# Designing a minibinder for ribosomal protein uL24

The target is the bacterial large ribosomal subunit protein uL24.

Target sequence: MRLRVGDRVKVITGKDVGQVSRISRVIPKMNKVIVEGVNTARRHQRPQSGTMQGGIIDKDMPIDASNVMIVCEECGPTKVGKRFDDRGKHRVCRKCGGDL

Starting binder sequence: SPVIEAVFFAFYLVLIDLVDAVPDEADRARADELATELLNHIGEYSEDFVKKHGGGEKSDEEMFAILEDVAEETGDKEFAATLEEFMEILANN

Here is the predicted structure of the unmutated complex.
């Protein structure tokens, strides 16, 4: 998985296309990400043992990592490249070569 | 696999609700890491095992019974330790 928690991403397909937000979770082996405010579901949370409170809760649901692109500060949505230098391998914007 | 995806979404809902309910910030952060690791390994379950327990809504108890069965049947000590630590955090909060 090239995406990381905290990356700024743009949704490129589906009902939330065009939204820009940050990754809150990454689940690499399932190729899923959770993006703040994206693919939300309204859920009736049942009262749990030891609590009497239920209600309607918004929950950000996982989406395929292929549904987002990382946002470069200079170029906007971009693909992730890699550069090898004296710091080792690190992520770069494929448009400008800037660090991601 | 549609069956593994259905189980993933069902377990995501239960696990993340449990993490979010942990009041202590440090414990919540650790529980979050452990829940993510449990979710990360769902794709490694056999389809026959997953079909036996099915998709659909799961109670906390149903999910934990399934995860404990996975730990026992696979003999995966790291998975078992992850599950045990997660459950201990919940029990202490």
């Amino acid at each position: 998985m090239r995406l990381r928690v905290g990356d700024r991403v743009k949704v490129i397909t589906g009902k939330d296309v065009g939204q820009v937000s940050r990754i809150s979770r990454v689940i690499p082996k399932m190729n899923k990400v959770i993006v703040e405010g994206v693919n939300t579901a309204r859920r009736h949370q049942r009262p749990q043992s030891g609590t009497m409170q239920g209600g309607i809760i918004d929950k950000d649901m996982p989406i395929d990592a292929s549904n987002v692109m990382i946002v470069c500060e200079e170029c906007g949505p971009t693909k992730v490249g890699k550069r090898f230098d004296d710091r080792g391998k690190h992520r770069v914007c494929r448009k400008c070569g800037g660090d991601l | 696999s549609p069956v593994i995806e259905a189980v993933f979404f069902a377990f995501y809902l239960v696990l993340i609700d449990l993490v979010d309910a942990v009041p202590d910030e440090a414990d919540r952060a650790r529980a979050d890491e452990l829940a993510t690791e449990l979710l990360n390994h769902i794709g490694e379950y056999s389809e026959d095992f997953v079909k036996k327990h099915g998709g659909g809504e799961k109670s906390d108890e149903e999910m934990f019974a399934i995860l404990e069965d996975v730990a026992e049947e696979t003999g995966d000590k790291e998975f078992a330790a992850t599950l045990e630590e997660f459950m201990e955090i919940l029990a202490n909060n």

Every structure and every change in binding described here is computed, not measured.

## The aromatic residues of helix 1 and the contacts around them

Do Y12I, I16D and E57Q make a stronger binder, a weaker binder, or no difference? A far weaker binder is predicted. The binder's Tyr12 lies against the target's Ile34, Lys59, Met61 and Pro62 and hydrogen-bonds to the backbone of its Asp60. Binder Ile16 rests on target Arg25, while Glu57, in a binder loop, has no steady contact. The variant cannot be placed confidently on the target. Isoleucine lacks tyrosine's reach and hydroxyl, which may account for part of the loss.

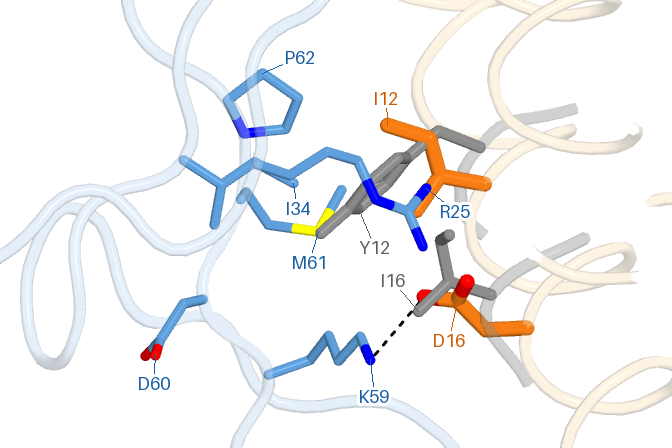
Y12I and I16D near target Arg25, Ile34 and Lys59 to Pro62, with old side chains in gray, new ones in orange and target residues in blue. In every panel, a dashed line is a polar contact in that particular model; some don't hold up in repeat predictions, and the text doesn't count them.

Is complex formation favoured or disfavoured by F8W, D20N and E44M? Strongly disfavoured, in the prediction. In the starting design, still the running best, Phe8 sits among the target's Ile27, Met30, Lys32 and Pro62. Binder Glu44 forms a salt bridge with target Lys29, and binder Asp20 grazes target Arg25 and Lys59. No reliable pose emerges. Tryptophan may be too bulky here, and removing acids probably reduces attraction to this basic surface.

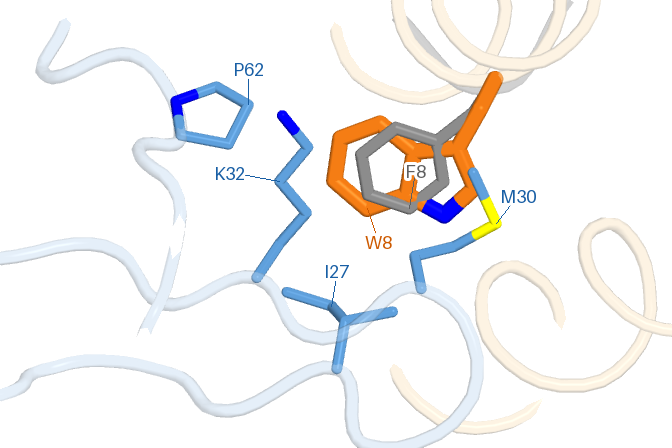
F8W among target Ile27, Met30, Lys32 and Pro62.

Is it true that the F8L, N40R, G43K variant and the running best bind about equally? False; the variant is predicted to bind far worse, with no dependable placement. Leucine offers less surface than the binder's Phe8 ring. On binder helix 2, Asn40 originally touches target Lys29 and hydrogen-bonds to its backbone, while Gly43 just reaches target Met30. Arginine and lysine bring bulk and positive charge near that target lysine, plausibly a poor match.

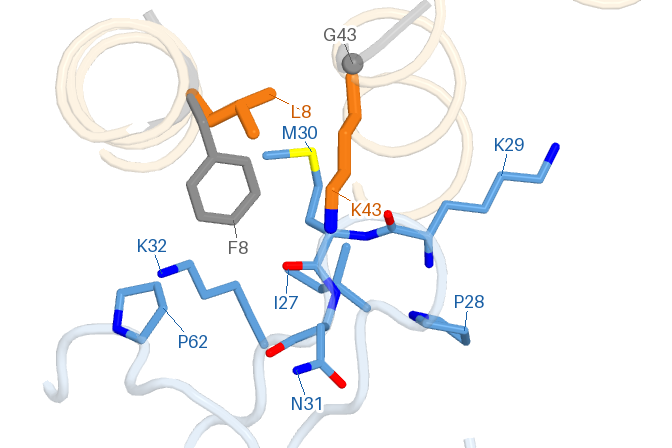
F8L and G43K, laid onto the earlier design's pose, with target Ile27 to Lys32 and Pro62.

Does the L13F, I16V, D32M variant bind more tightly than the running best? No; modelled binding is much weaker. Binder Leu13 fits against the target's Arg43, Lys59 and Met61, and target Arg25 is met by both binder Ile16 and a salt bridge from binder Asp32. Methionine cannot supply that charge, valine is shorter than isoleucine, and phenylalanine may crowd the leucine's site. With the variant's position uncertain, these remain inferences.

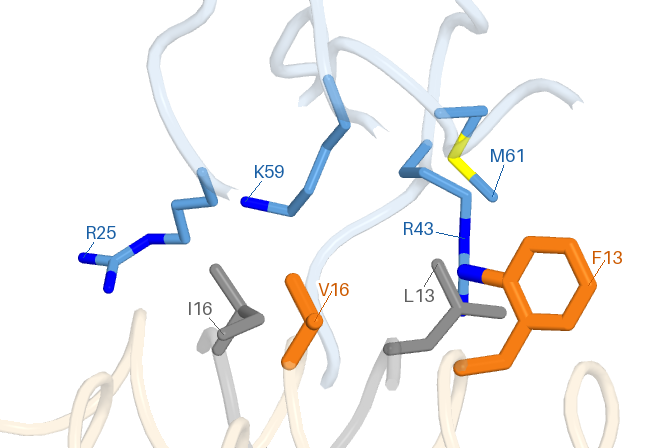
L13F and I16V beside target Arg25, Arg43, Lys59 and Met61.

Where do Y12I, N40D and H41Y belong: stronger, weaker or unchanged? Much weaker, by prediction. The binder's Tyr12 and Asn40 hydrogen-bond to the target backbone at Asp60 and Lys29 respectively, whereas its His41 only brushes Lys29. The variant finds no convincing pose. Besides losing the tyrosine ring, it trades an amide that can donate a hydrogen bond for a carboxylate that cannot, so both backbone links may suffer.

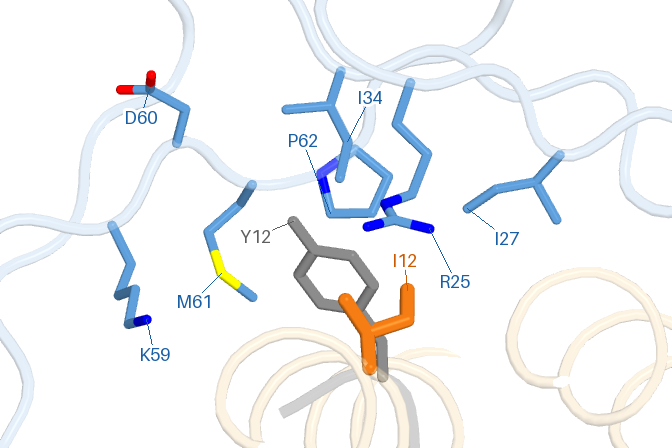
Y12I with target Arg25, Ile27, Ile34 and Lys59 to Pro62.

Do Y12I, D32A and E57L favour or disfavour the complex? They are computed to disfavour it heavily. Alanine cannot keep binder Asp32's salt bridge to target Arg25, and isoleucine is unlikely to cover the patch around target Met61 as tyrosine does. Binder Glu57 has no lasting contact to lose, making the other changes likelier causes, though there is no trustworthy pose to confirm this.

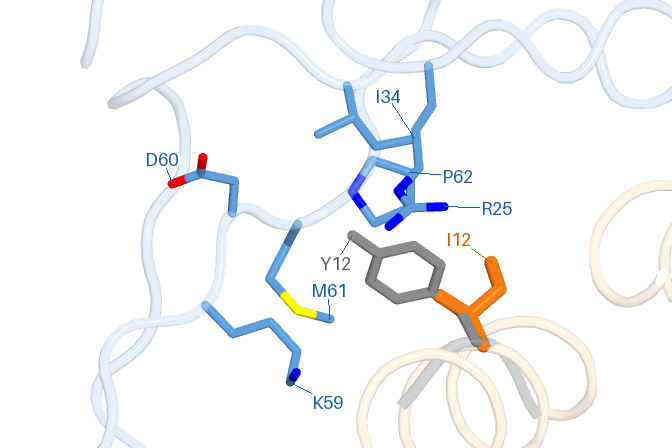
Y12I, superimposed on the earlier design's pose, near target Arg25, Ile34 and Lys59 to Pro62.

The Y12I, L13F, H41W variant binds about as well as the running best: true or false? False; it is expected to bind far worse. The binder's Tyr12 and Leu13 share the target's Lys59 and Met61, and these changes effectively move the ring one position along the helix, turning it in another direction. Tryptophan also adds bulk where binder His41 skims target Lys29. The resulting complex is uncertain. Y12I has now fared badly with varied partners, suggesting that the tyrosine matters without isolating its effect.

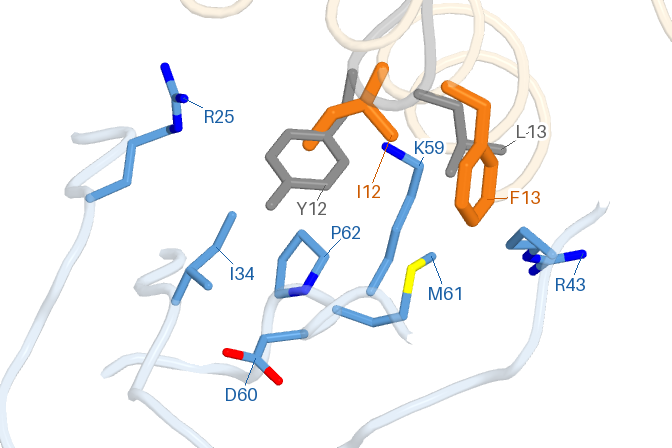
Y12I and L13F near target Ile34, Arg43, Lys59 and Met61.

## The target's stretch from Arg25 to Met30

Is binding tighter with D32E, N40Q and G43K than in the running best? No; it is predicted to be far weaker, and no clear docking arrangement remains. Glutamate and glutamine keep the chemistry of binder Asp32 and Asn40 but add a carbon, which could misalign their bonds to target Arg25 and the Lys29 backbone. Alternatively, lysine may not fit where binder Gly43 approaches target Met30.

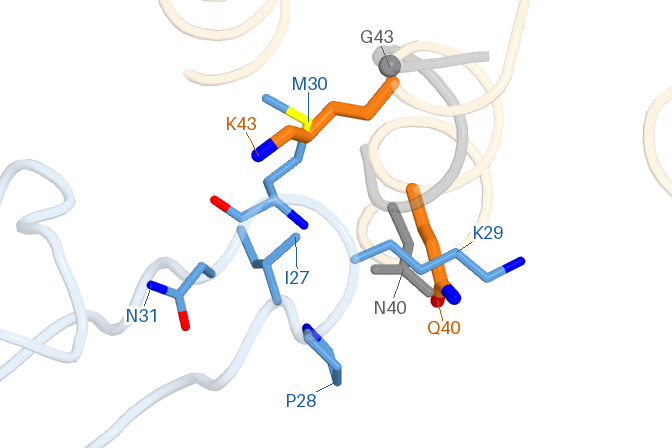
N40Q and G43K, placed on the earlier design's pose, beside target Ile27 to Asn31.

Stronger, weaker or the same: which describes I16D, D20Y and T36W? Weaker, by a large computed margin. All these binder positions face target Arg25: Ile16 leans on it, while Asp20 and Thr36 lie at the edge of contact. Aspartate might seem a natural partner for arginine, but it removes nonpolar surface, and the new rings may crowd the area. The variant's placement is too doubtful to tell.

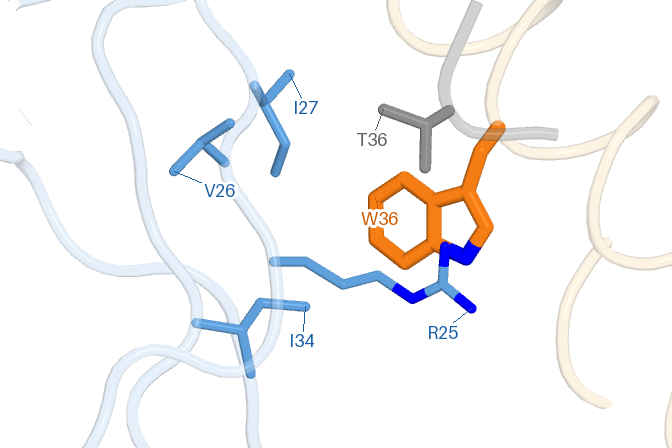
T36W with target Arg25, Val26, Ile27 and Ile34.

## Contacts with target Lys32, Met61 and their surroundings

Is complex formation helped or hindered by E5D, F9N and E84K? Helped, according to the prediction. Binder Asp5 keeps the salt bridge that glutamate makes with target Lys32, and remains near the like charge of target Asp64. Binder position 9 shifts its contact from target Pro62 to Met61, while position 84, on helix 4, has no steady contact either way. A smaller residue at 9 may let helix 1 seat better, but no single change can take the credit. This variant becomes the running best, and all three changes carry forward.

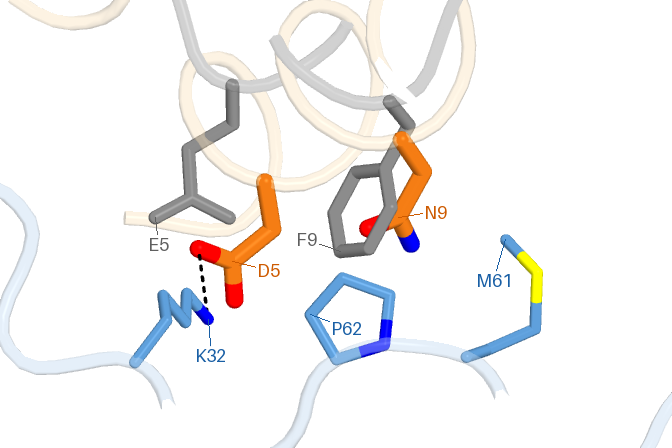
F9N and E5D beside target Lys32, Met61 and Pro62.

Is it true that adding I16P, L39V and G43S leaves binding about equal? False; predicted binding is far worse. In the running best, Ile16 only grazes target Arg25 and Lys59, but proline within a helix can distort it regardless of contacts. Valine may fall short of target Ile27, which binder Leu39 covers, and serine adds a side chain near target Met30. No credible pose separates these possibilities.

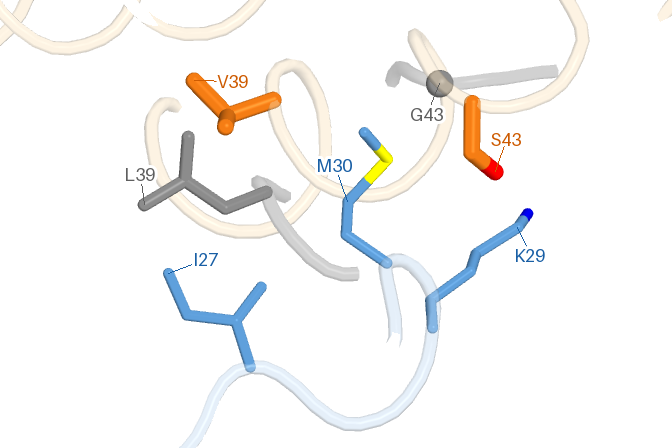
G43S and L39V near target Ile27, Lys29 and Met30.

Does the N9L, N40W, G43W variant hold the target more tightly than the running best? No; its modelled hold is much weaker, and its position is unresolved. Leucine replaces the polar binder Asn9 beside target Met61. The tryptophans replace binder Asn40, bonded to the target's Lys29 backbone, and the tiny Gly43 about a helical turn away. Crowding against the target's short helix is a reasonable guess.

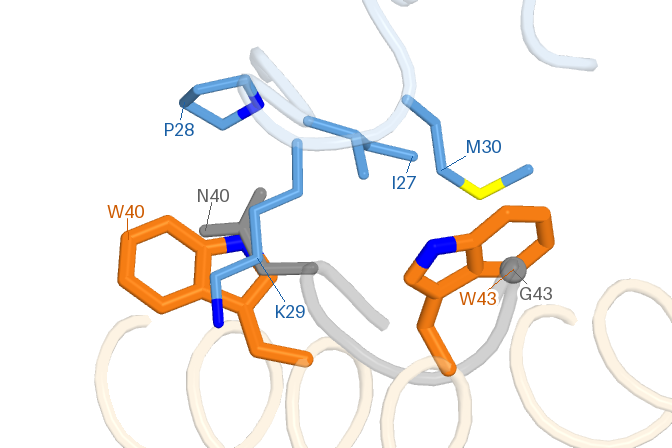
N40W and G43W beside target Ile27, Pro28, Lys29 and Met30.

Should F8W, D17L and N40W be classed as strengthening, weakening or neutral? Greatly weakening, as computed. Binder Phe8 nestles against target Ile27, Met30 and Pro62, and binder Asp17 pairs with target Lys59. Leucine cannot form that salt bridge, and the tryptophans may overfill the Phe8 site and disrupt binder Asn40's backbone bond. The new contacts cannot be assigned with confidence.

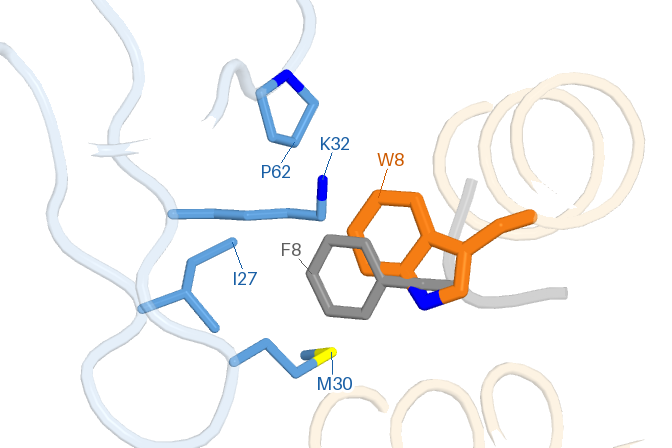
F8W with target Ile27, Met30, Lys32 and Pro62.

## Polar contacts from helix 2

Do N9R, D32Y and E57D favour or disfavour association? They strongly disfavour it in the model. Binder Arg9 still meets target Met61, and Tyr32 lies against target Arg25, but without the aspartate's salt bridge. Binder position 57 gives up a faint touch on target Arg43, and binder Leu13 loses contact with target Lys59. Removing an acid and adding a base probably suits this positively charged surface poorly, even where the side chains still touch it.

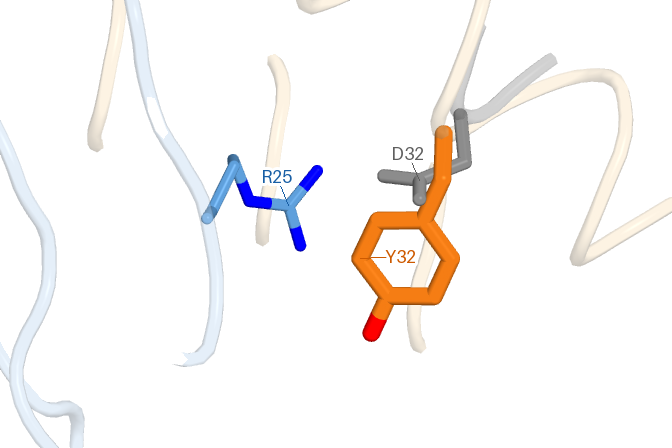
D32Y next to target Arg25.

True or false: do A10I, N40E and L67M leave binding about level with the running best? False; the variant is predicted to bind worse. Binder Glu40 retains the contact and backbone hydrogen bond with target Lys29 and also reaches target Ile27, as binder Tyr12 now does. However, binder Thr36 loses a hydrogen bond to target Arg25. Binder positions 10 and 67 have no steady target contact, though they could affect how the helices sit. These mixed gains and losses do not clearly explain the decline.

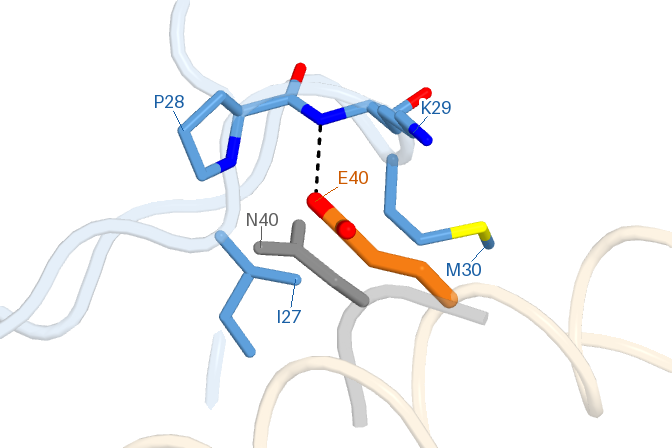
N40E beside target Ile27, Pro28, Lys29 and Met30.

Do A21S, P23N and N40F give tighter binding than the running best? No; weaker binding is expected. Binder Phe40 lies on target Ile27 and Pro28 but lacks asparagine's hydrogen bond to the Lys29 backbone. Binder position 21 loses a marginal contact with target Ser49, and position 23 has no steady contact in either form. Nonpolar packing may not repay the lost bond, although removing a loop proline could also loosen the binder.

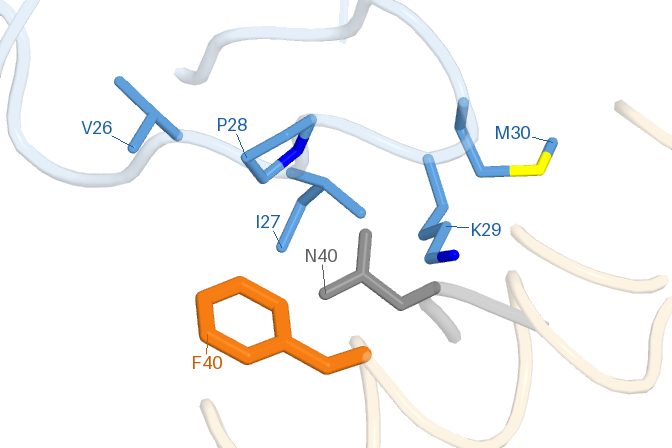
N40F alongside target Val26 to Met30.

## Helix 1 and the periphery of the interface

Do F8I, L13F and I16E yield a stronger, weaker or unchanged binder? A much weaker one is predicted, with no well-defined complex. Isoleucine lacks the flat ring that binder Phe8 presents to target Ile27, Met30 and Pro62. Phenylalanine enlarges binder Leu13 beside target Arg43, Lys59 and Met61. Glutamate at binder position 16 could attract target Arg25 or Lys59, but any such benefit appears to be outweighed.

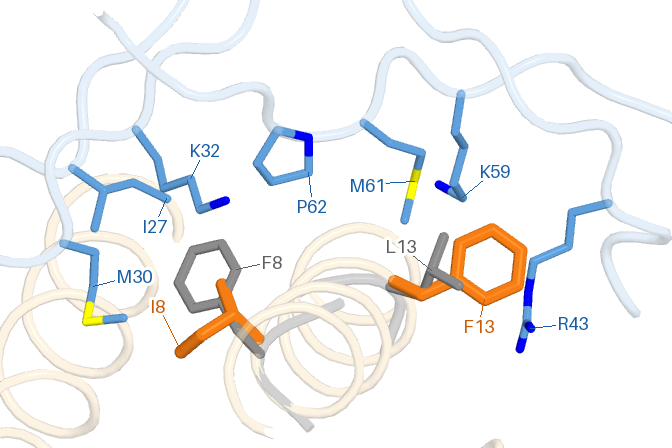
L13F and F8I among target Ile27, Met30, Arg43, Lys59, Met61 and Pro62.

Is complex formation favoured or disfavoured by S1D, E25P and K52A? Strongly favoured, in the prediction. None of these binder positions steadily touches the target before or after, so their own contacts do not explain the gain. Elsewhere, binder Ile4 gains contact with target Met30, and binder Tyr12 now rests against target Asp60. Aspartate just ahead of a helix and proline near the start of one can both stabilize a fold, so the effect may be indirect. All three changes are kept.

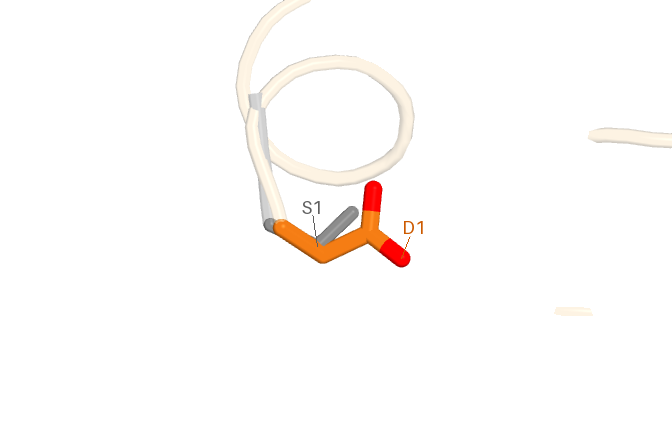
S1D, with no target residue close enough to be drawn.

## The interface as a whole

The best design overall carries S1D, E5D, F9N, E25P, K52A and E84K. It is predicted to bind far better than the start, and its interface is modelled with confidence.

Final sequence: DPVIDAVFNAFYLVLIDLVDAVPDPADRARADELATELLNHIGEYSEDFVKAHGGGEKSDEEMFAILEDVAEETGDKEFAATLKEFMEILANN

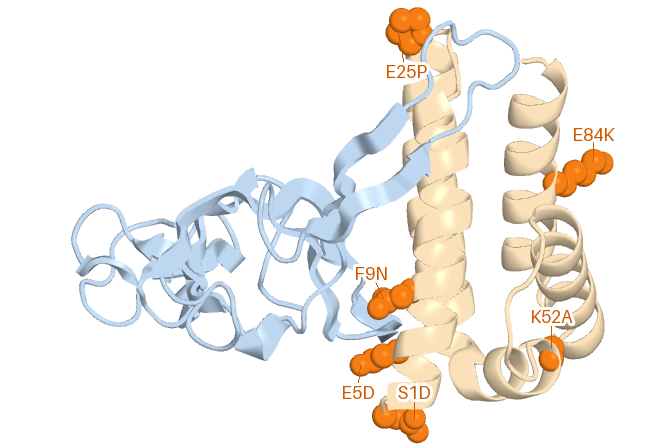
The final complex, with the target in pale blue, the binder in pale orange and side chains that differ from the start as orange spheres.

What does this target want from a binder? The predictions favour a nonpolar centre with well-matched shapes. Binder Phe8 lays a ring against target Ile27, Met30 and Pro62, supported by binder Ile4 and Leu39. Binder Tyr12 covers target Ile34 and Asp60 to Pro62 while hydrogen-bonding to the backbone. Beside it, the binder's aliphatic Leu13 and small, polar Asn9 meet target Met61.

Around that centre, the predictions favour acids facing the target's bases: binder Asp5 with Lys32, Asp17 with Arg43 and Lys59, Asp20 with Lys59, and Asp32 with Arg25. Compact polar side chains add hydrogen bonds, from binder Thr36 to target Arg25 and from binder Asn40 to the backbone of target Lys29, a residue that binder Glu44 also touches.

The predictions weigh against resizing binder positions 8, 12 and 13, removing salt-bridging acids, replacing Asn40 or Gly43, and putting proline in the middle of helix 1. They also suggest that positions away from the interface deserve attention. Because every variant combines changes, each of these preferences is an inference.